Biochemist: The site on this target, a regulator of ribonuclease activity B domain-containing protein, mixes greasy helix and strand surfaces with charged side chains. How does an 82-residue minibinder cover the one while accommodating the other?

The target sequence is MQRNPDLYPNDDNGDTLWHIAQQGVDLSKPREIAFSVVFPTKESALEFSVTLLRFEQKVRCCHYAENTAFPMDVTVYPTMVPSYKAISAFEEELATEAKPLGGLNDGWEFSVDTKDA

The starting binder is QRPPMRAYLPNLDEDGNQWPEARAPNGEVHRALAQREGGRLYVIVLIDDEPHYYRARLIERDDEANESLYELTEVDSVDDDQ

A model of the two together, with the target as the first chain:
């Protein structure tokens, strides 16, 4: 399979999607994707989580004591067709909402059950 | 105006399953988030788009249905037990 640079641009998201496609995952179907945003305080993480709930998102908020600077992880689980544009646009929206709360995007991965039949 | 006193939540695991909804016994469904803190379970429930913070006490666990019933006591914040 040849890599199409329109679908898989030469950056981190494009490389990740290309690698996943090469593993046989069907990227043309909607999938639940886990996006993580990390916060320095519980108050900020909970405020961000409430904002996500208002936007009808599935959310988890967890504390990881080993990360002293950013111990709070808010994960959001939108369902989308995992195109480069859709993923990158969602990351940009998260970054915009997280910035005034001191939050930083911490990547994305396919949620559970990414294997196709 | 009237927050739920009881709600069903899916059974939680150590990694926390996503629970976008809490179901009141009368069938009303609200968006919600569960969080463990200091050995206690807290639940944030959106009621009329406003967050309400509760400490949750387990009433009845149903492993076959994968859900549990909790009594909810409203608190000012997740850290209100200090």
């Amino acid at each position: 399979m040849q890599r199409n640079p329109d679908l898989y641009p030469n950056d981190d998201n494009g490389d990740t999607l290309w690698h996943i496609a090469q593993q046989g995952v069907d990227l043309s179907k909607p999938r639940e994707i886990a996006f993580s945003v990390v916060f320095p305080t519980k108050e900020s993480a909970l405020e961000f989580s409430v904002t996500l709930l208002r936007f009808e998102q599935k959310v988890r908020c967890c504390h990881y004591a080993e990360n002293t600077a950013f111990p709070m992880d808010v994960t959001v689980y939108p369902t989308m067709v995992p195109s480069y544009k859709a993923i990158s646009a969602f990351e940009e929206e998260l970054a915009t909402e997280a910035k005034p709360l001191g939050g930083l995007n911490d990547g994305w991965e396919f949620s559970v059950d990414t294997k196709d039949a | 105006q009237r927050p739920p006193m009881r709600a069903y939540l899916p059974n939680l695991d150590e990694d926390g399953n996503q629970w976008p909804e809490a179901r009141a016994p009368n069938g009303e469904v609200h968006r919600a988030l569960a969080q463990r803190e200091g050995g206690r379970l807290y639940v944030i429930v959106l009621i009329d788009d406003e967050p309400h913070y509760y400490r949750a006490r387990l009433i009845e666990r149903d492993d076959e249905a994968n859900e549990s019933l909790y009594e909810l006591t409203e608190v000012d914040s997740v850290d209100d037990d200090q």

Structural biologist: We can take that one substitution at a time. Every structure and binding effect here is computed, not measured.

Biochemist: Binder Leu46, on the fourth strand, rests against Leu53 and Arg54 of a target helix. What happens to binding with Leu46Lys?

Structural biologist: Predicted binding falls sharply, and no reliable bound arrangement emerges. Lysine probably puts a positive charge against a hydrocarbon surface and next to an arginine.

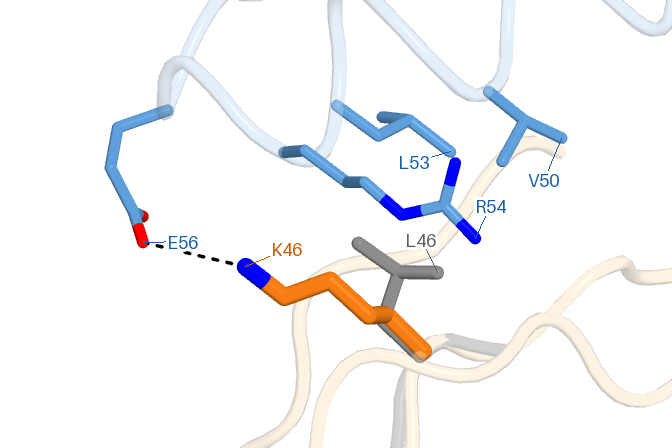
Binder Leu46Lys near target Val50, Leu53, Arg54 and Glu56, with the old side chain gray, the new one orange and target residues blue. Each close-up shows one of several predicted models, with close polar atoms joined by dashes; the text counts only contacts that most of the models share.

Biochemist: Binder Tyr53, on the fifth strand, only grazes target Val50. Does Tyr53Gly make a weaker binder?

Structural biologist: Yes, weaker in the prediction, with no dependable placement. So small a contact hardly explains that, but glycine may destabilize the binder's sheet.

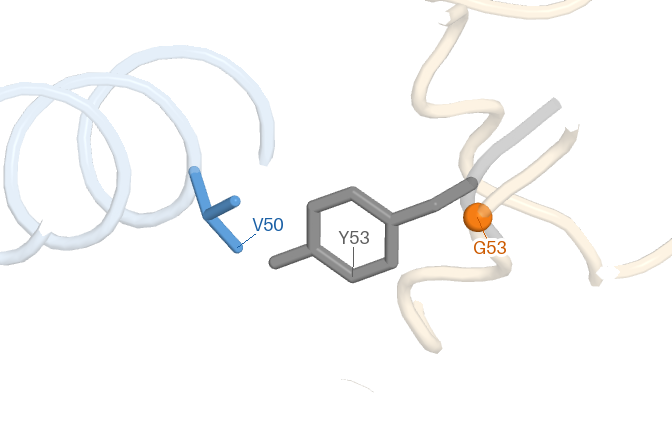
Binder Tyr53Gly beside target Val50.

Biochemist: Binder Arg31, on the third strand, lies against target Glu56 and forms a salt bridge with it. Does Arg31Trp qualify as an improvement?

Structural biologist: It doesn't; modelled binding goes down and the docking becomes uncertain. Tryptophan cannot replace the charge pairing, which may be why.

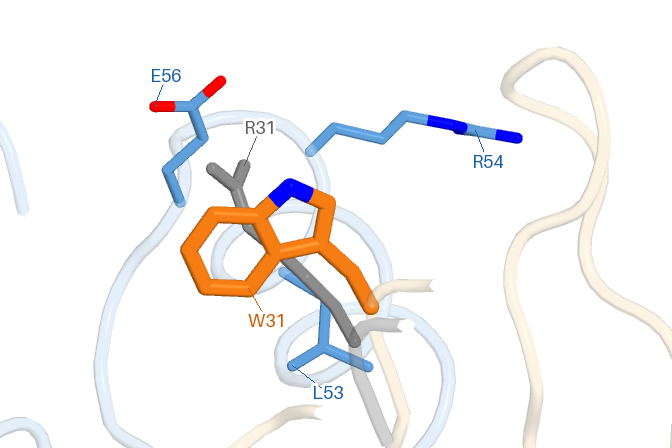
Binder Arg31Trp with target Leu53, Arg54 and Glu56.

Biochemist: Binder Glu37, further along that strand, touches target Lys42 and also makes a salt bridge. Is Glu37Trp likely to hurt?

Structural biologist: No, it should help, and it becomes the working design. The indole keeps contact with Lys42 and reaches target His63 and Met72, so broader packing seems to outweigh the lost ion pair. Elsewhere, binder Trp19 meets target Tyr77, and binder Glu50 pairs with target Arg54.

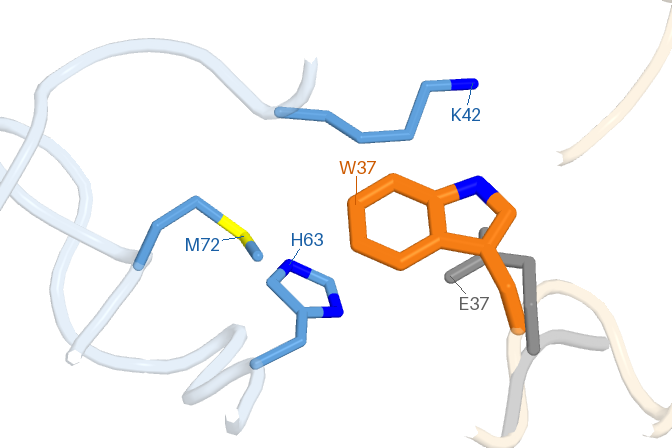
Binder Glu37Trp with target Lys42, His63 and Met72.

Biochemist: Binder Gln35, on the same strand, contacts target Cys61. My claim is that Gln35Phe beats the working design. Agree or disagree?

Structural biologist: Agree, it is predicted to bind far better, and we carry it forward alongside Trp37. The ring spans target Leu46 and Cys61, probably covering a nonpolar patch between helix and strand that suits an amide poorly. Binder Asp49 also gains a salt bridge to target Arg54.

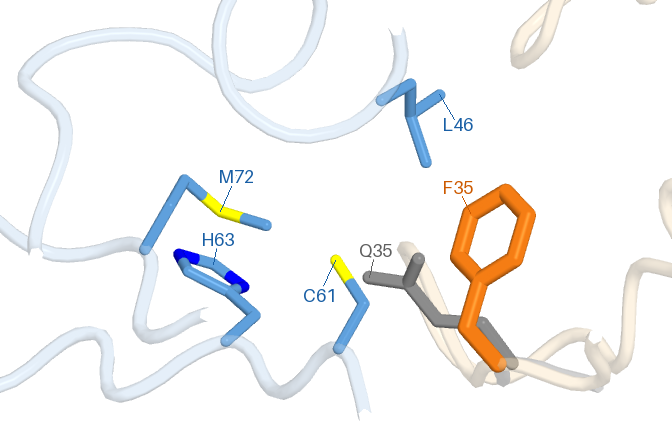
Binder Gln35Phe with target Leu46, Cys61, His63 and Met72.

Biochemist: Binder Ser77 sits in a loop, with no persistent target contact. What does Ser77Ala do?

Structural biologist: Computed binding stays about level, so we keep serine. Alanine finds no lasting partner either, though binder Leu33 picks up target Val59.

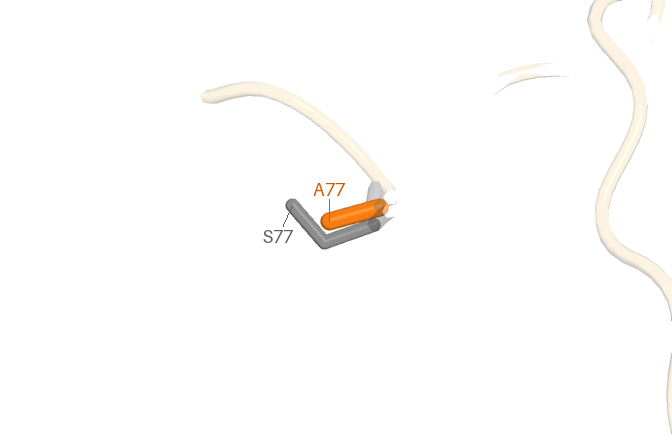
Binder Ser77Ala, with no target residue near enough to draw.

Biochemist: Binder Pro20, on the second strand, touches target Lys58 in the starting design but has no stable contact by now. Does Pro20Val weaken binding?

Structural biologist: No, the prediction is stronger, and valine joins the working design. It makes no stable contact itself, but neighboring Trp19 now lies against target Val59 and hydrogen-bonds to it, backbone to backbone. Valine favors strands and has the backbone NH that proline lacks, so it may help this edge pair with the target. Binder Phe35 also gains target Lys42, while binder Ile44 loses target Val50, and binder Asp49 loses its packing and salt bridge with target Arg54.

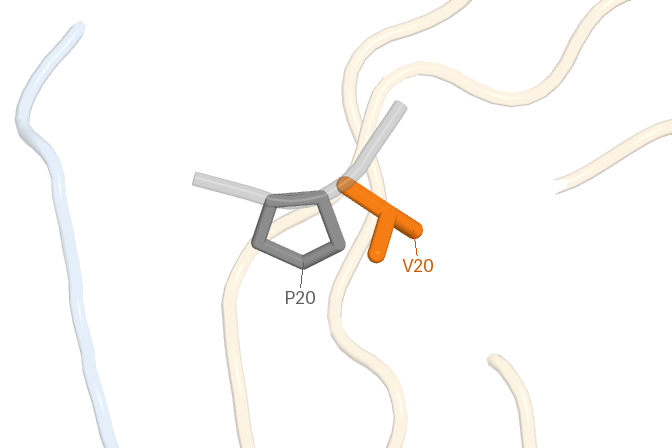
Binder Pro20Val, with no target residue near enough to draw.

Biochemist: Binder Phe35 now touches target Lys42, Leu46, Cys61 and Met72. Does Phe35Tyr count as a gain?

Structural biologist: It doesn't; expected binding drops. Tyrosine retains only Leu46, and despite new contacts elsewhere, binder Val78 loses its backbone hydrogen bond to Lys42. The patch may have neither room nor a partner for the hydroxyl.

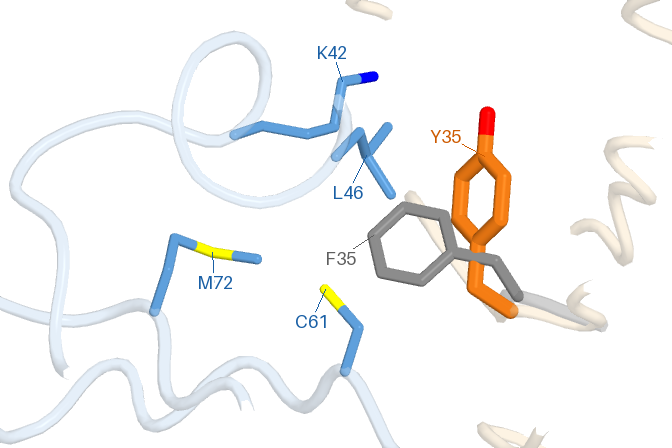
Binder Phe35Tyr with target Lys42, Leu46, Cys61 and Met72.

Biochemist: Binder Trp37 covers target Lys42, His63 and Met72. Would Trp37Asp harm the interaction?

Structural biologist: Yes, it likely hurts a great deal. Aspartate forms a salt bridge with Lys42 but reaches neither His63 nor Met72. Binder Val78 and Asp80 also lose their bonds to that lysine, perhaps because the new acid competes for it.

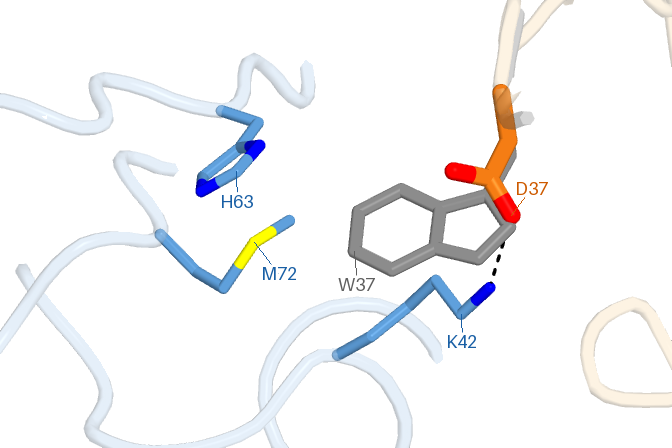
Binder Trp37Asp with target Lys42, His63 and Met72.

Biochemist: Binder Ala32, on the third strand, just brushes target Leu53. Suppose I claim Ala32Trp is the better binder?

Structural biologist: I disagree; it is modelled as far worse. Tryptophan finds no consistent contact. Some contacts appear elsewhere, but binder Trp19 loses its packing with target Lys58 and Val59, and binder Arg31 loses its hydrogen bond to the Leu53 backbone. The bulk probably displaces its neighbors.

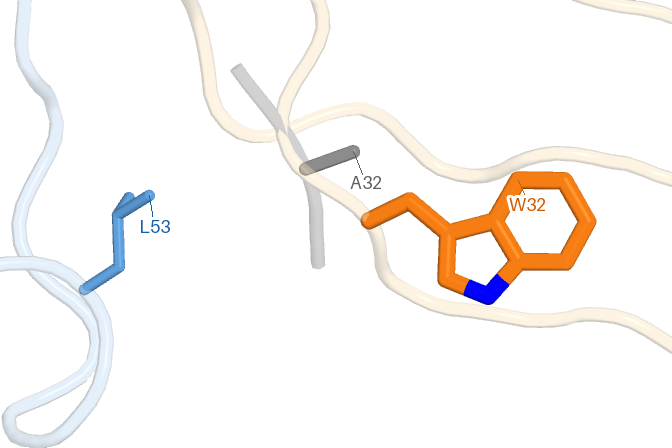
Binder Ala32Trp beside target Leu53.

Biochemist: In the working design, binder Arg31 hydrogen-bonds to the backbone of target Leu53 and Arg54 and leans on Glu56. What happens with Arg31Trp in this setting?

Structural biologist: Predicted binding decreases again. The ring still touches Glu56, but both hydrogen bonds vanish. Arginine seems suited to capping the carbonyls at the end of that helix.

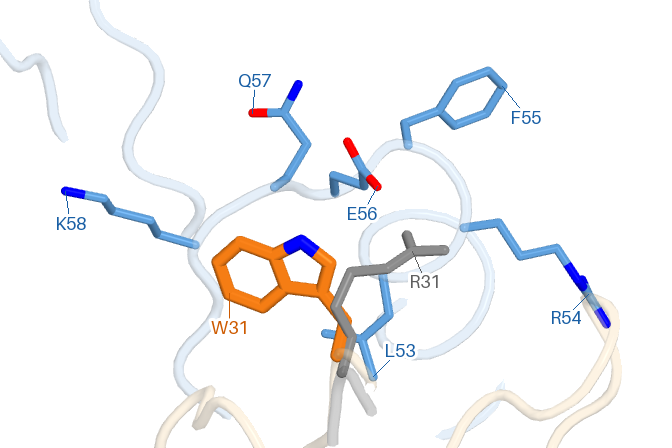
Binder Arg31Trp with the target stretch from Leu53 to Lys58.

Biochemist: Starting from those same arginine contacts, is Arg31Glu a weaker binder?

Structural biologist: Yes, much weaker by computation, with no trustworthy bound structure. A carboxylate cannot donate hydrogen bonds to those carbonyls and would probably repel target Glu56.

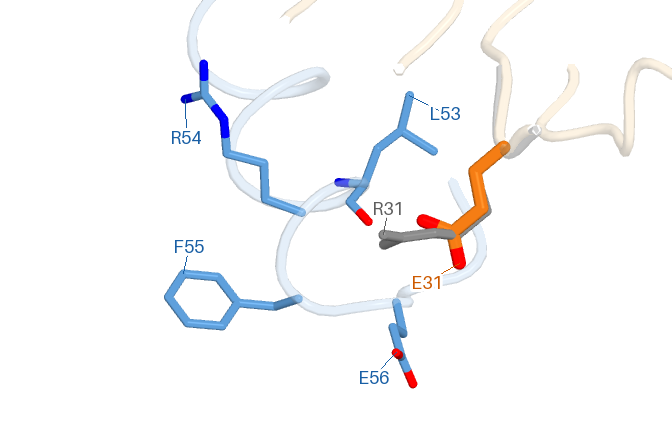
Binder Arg31Glu, overlaid on the earlier design's pose, with target Leu53, Arg54, Phe55 and Glu56.

Biochemist: Binder Leu33, on the third strand, lightly touches target Leu46, Ser49, Leu53, Val59 and Cys61. Does Leu33Ile earn a place?

Structural biologist: It doesn't; modelled binding declines. Isoleucine actually sits more firmly against Ser49, Leu53 and Val59, so the contacts don't readily explain this. Its branching near the backbone may fit less comfortably.

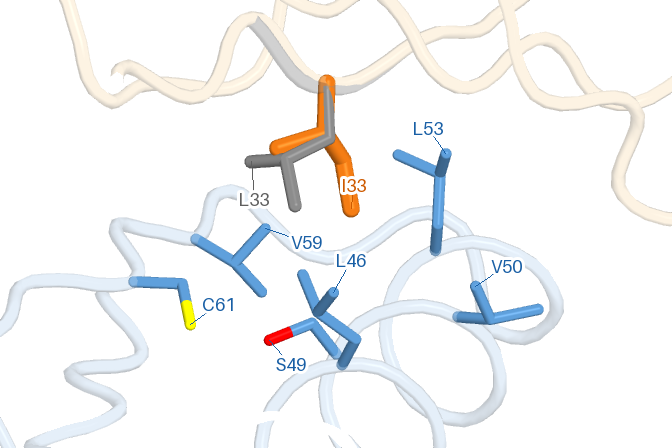
Binder Leu33Ile with target Leu46, Ser49, Val50, Leu53, Val59 and Cys61.

Biochemist: Back to binder Phe35, lying among target Lys42, Leu46, Cys61 and Met72. Is Phe35Val likely to hurt?

Structural biologist: Yes, it probably does. Valine only skims Leu46 and Cys61, while binder Ile44 loses target Leu46 and binder Asp80 loses target Lys42. Being nonpolar is apparently insufficient without the ring's reach.

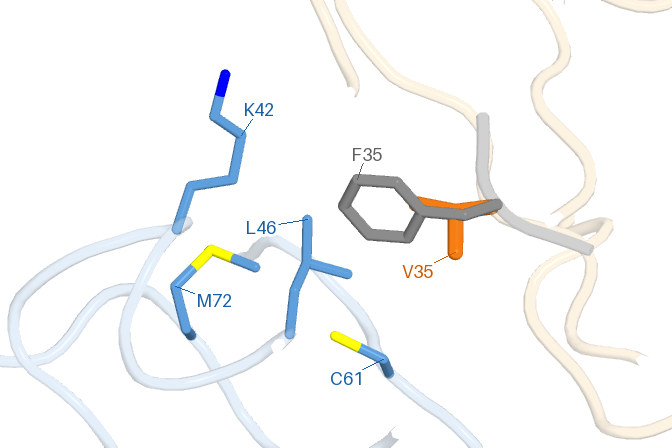
Binder Phe35Val with target Lys42, Leu46, Cys61 and Met72.

Biochemist: Binder Trp37 still spans target Lys42, His63 and Met72. I propose that Trp37Ser binds better. Do you agree?

Structural biologist: No, it is expected to bind worse. Serine hydrogen-bonds to Lys42 but gives up His63 and Met72, and binder Val78 loses its bond to the lysine. Contacts gained elsewhere seemingly cannot replace the indole's coverage.

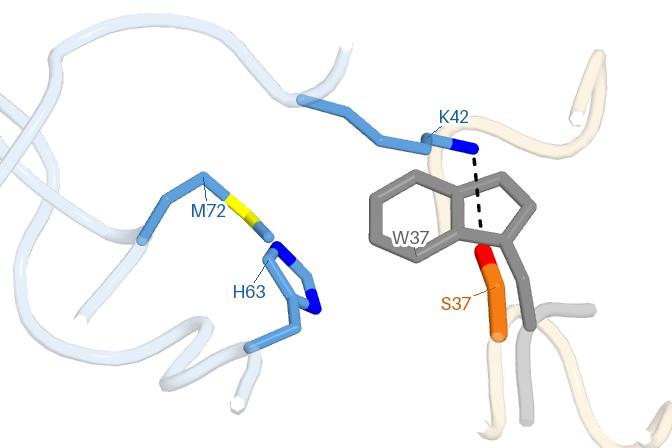
Binder Trp37Ser with target Lys42, His63 and Met72.

Biochemist: Binder Ala32 has only its glancing contact with target Leu53. What becomes of binding with Ala32Gly?

Structural biologist: It holds roughly steady in the prediction, so alanine stays. Glycine also grazes Leu53, and binder Asp49 regains its packing and salt bridge with target Arg54. The methyl group seems to contribute little.

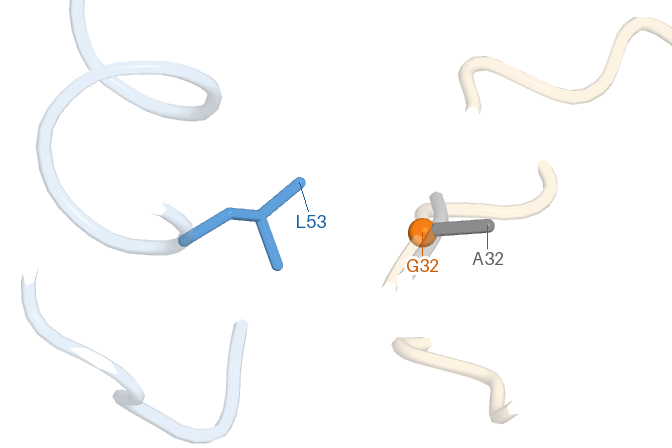
Binder Ala32Gly beside target Leu53.

Biochemist: Which design comes out best overall?

Structural biologist: Pro20Val + Gln35Phe + Glu37Trp, predicted to bind far better than the start, with a confidently modelled interface.

Its sequence is QRPPMRAYLPNLDEDGNQWVEARAPNGEVHRALAFRWGGRLYVIVLIDDEPHYYRARLIERDDEANESLYELTEVDSVDDDQ

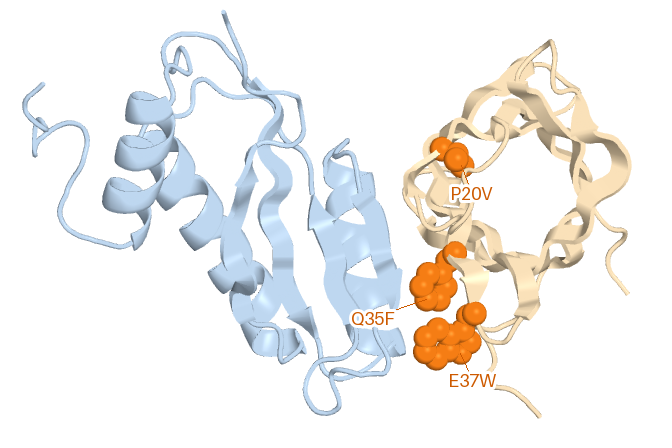
The final complex, with the target pale blue, the binder pale orange and side chains that differ from the start as orange spheres.

Biochemist: So what does this target want from a binder?

Structural biologist: The predictions favor two aromatics on the binder's third strand: phenylalanine at 35, over target Leu46 and Cys61, and tryptophan at 37, across target Lys42, His63 and Met72. They favor arginine at 31 for the helix-end carbonyls, leucine at 33 and 46, a small residue at 32, and tyrosine over glycine at 53. Valine at 20 appears to help binder Trp19 pair with the target's strand. Around that core, binder Asp13 and Asp15 pair with target Arg60, and binder Asp80 with target Lys42, though no substitution tests those acids.

The predictions argue against lysine at binder position 46, glutamate or tryptophan at 31, bulk at 32, a hydroxyl or a shorter side chain at 35, and trading the ring at 37 for a small polar group, even one that makes a salt bridge.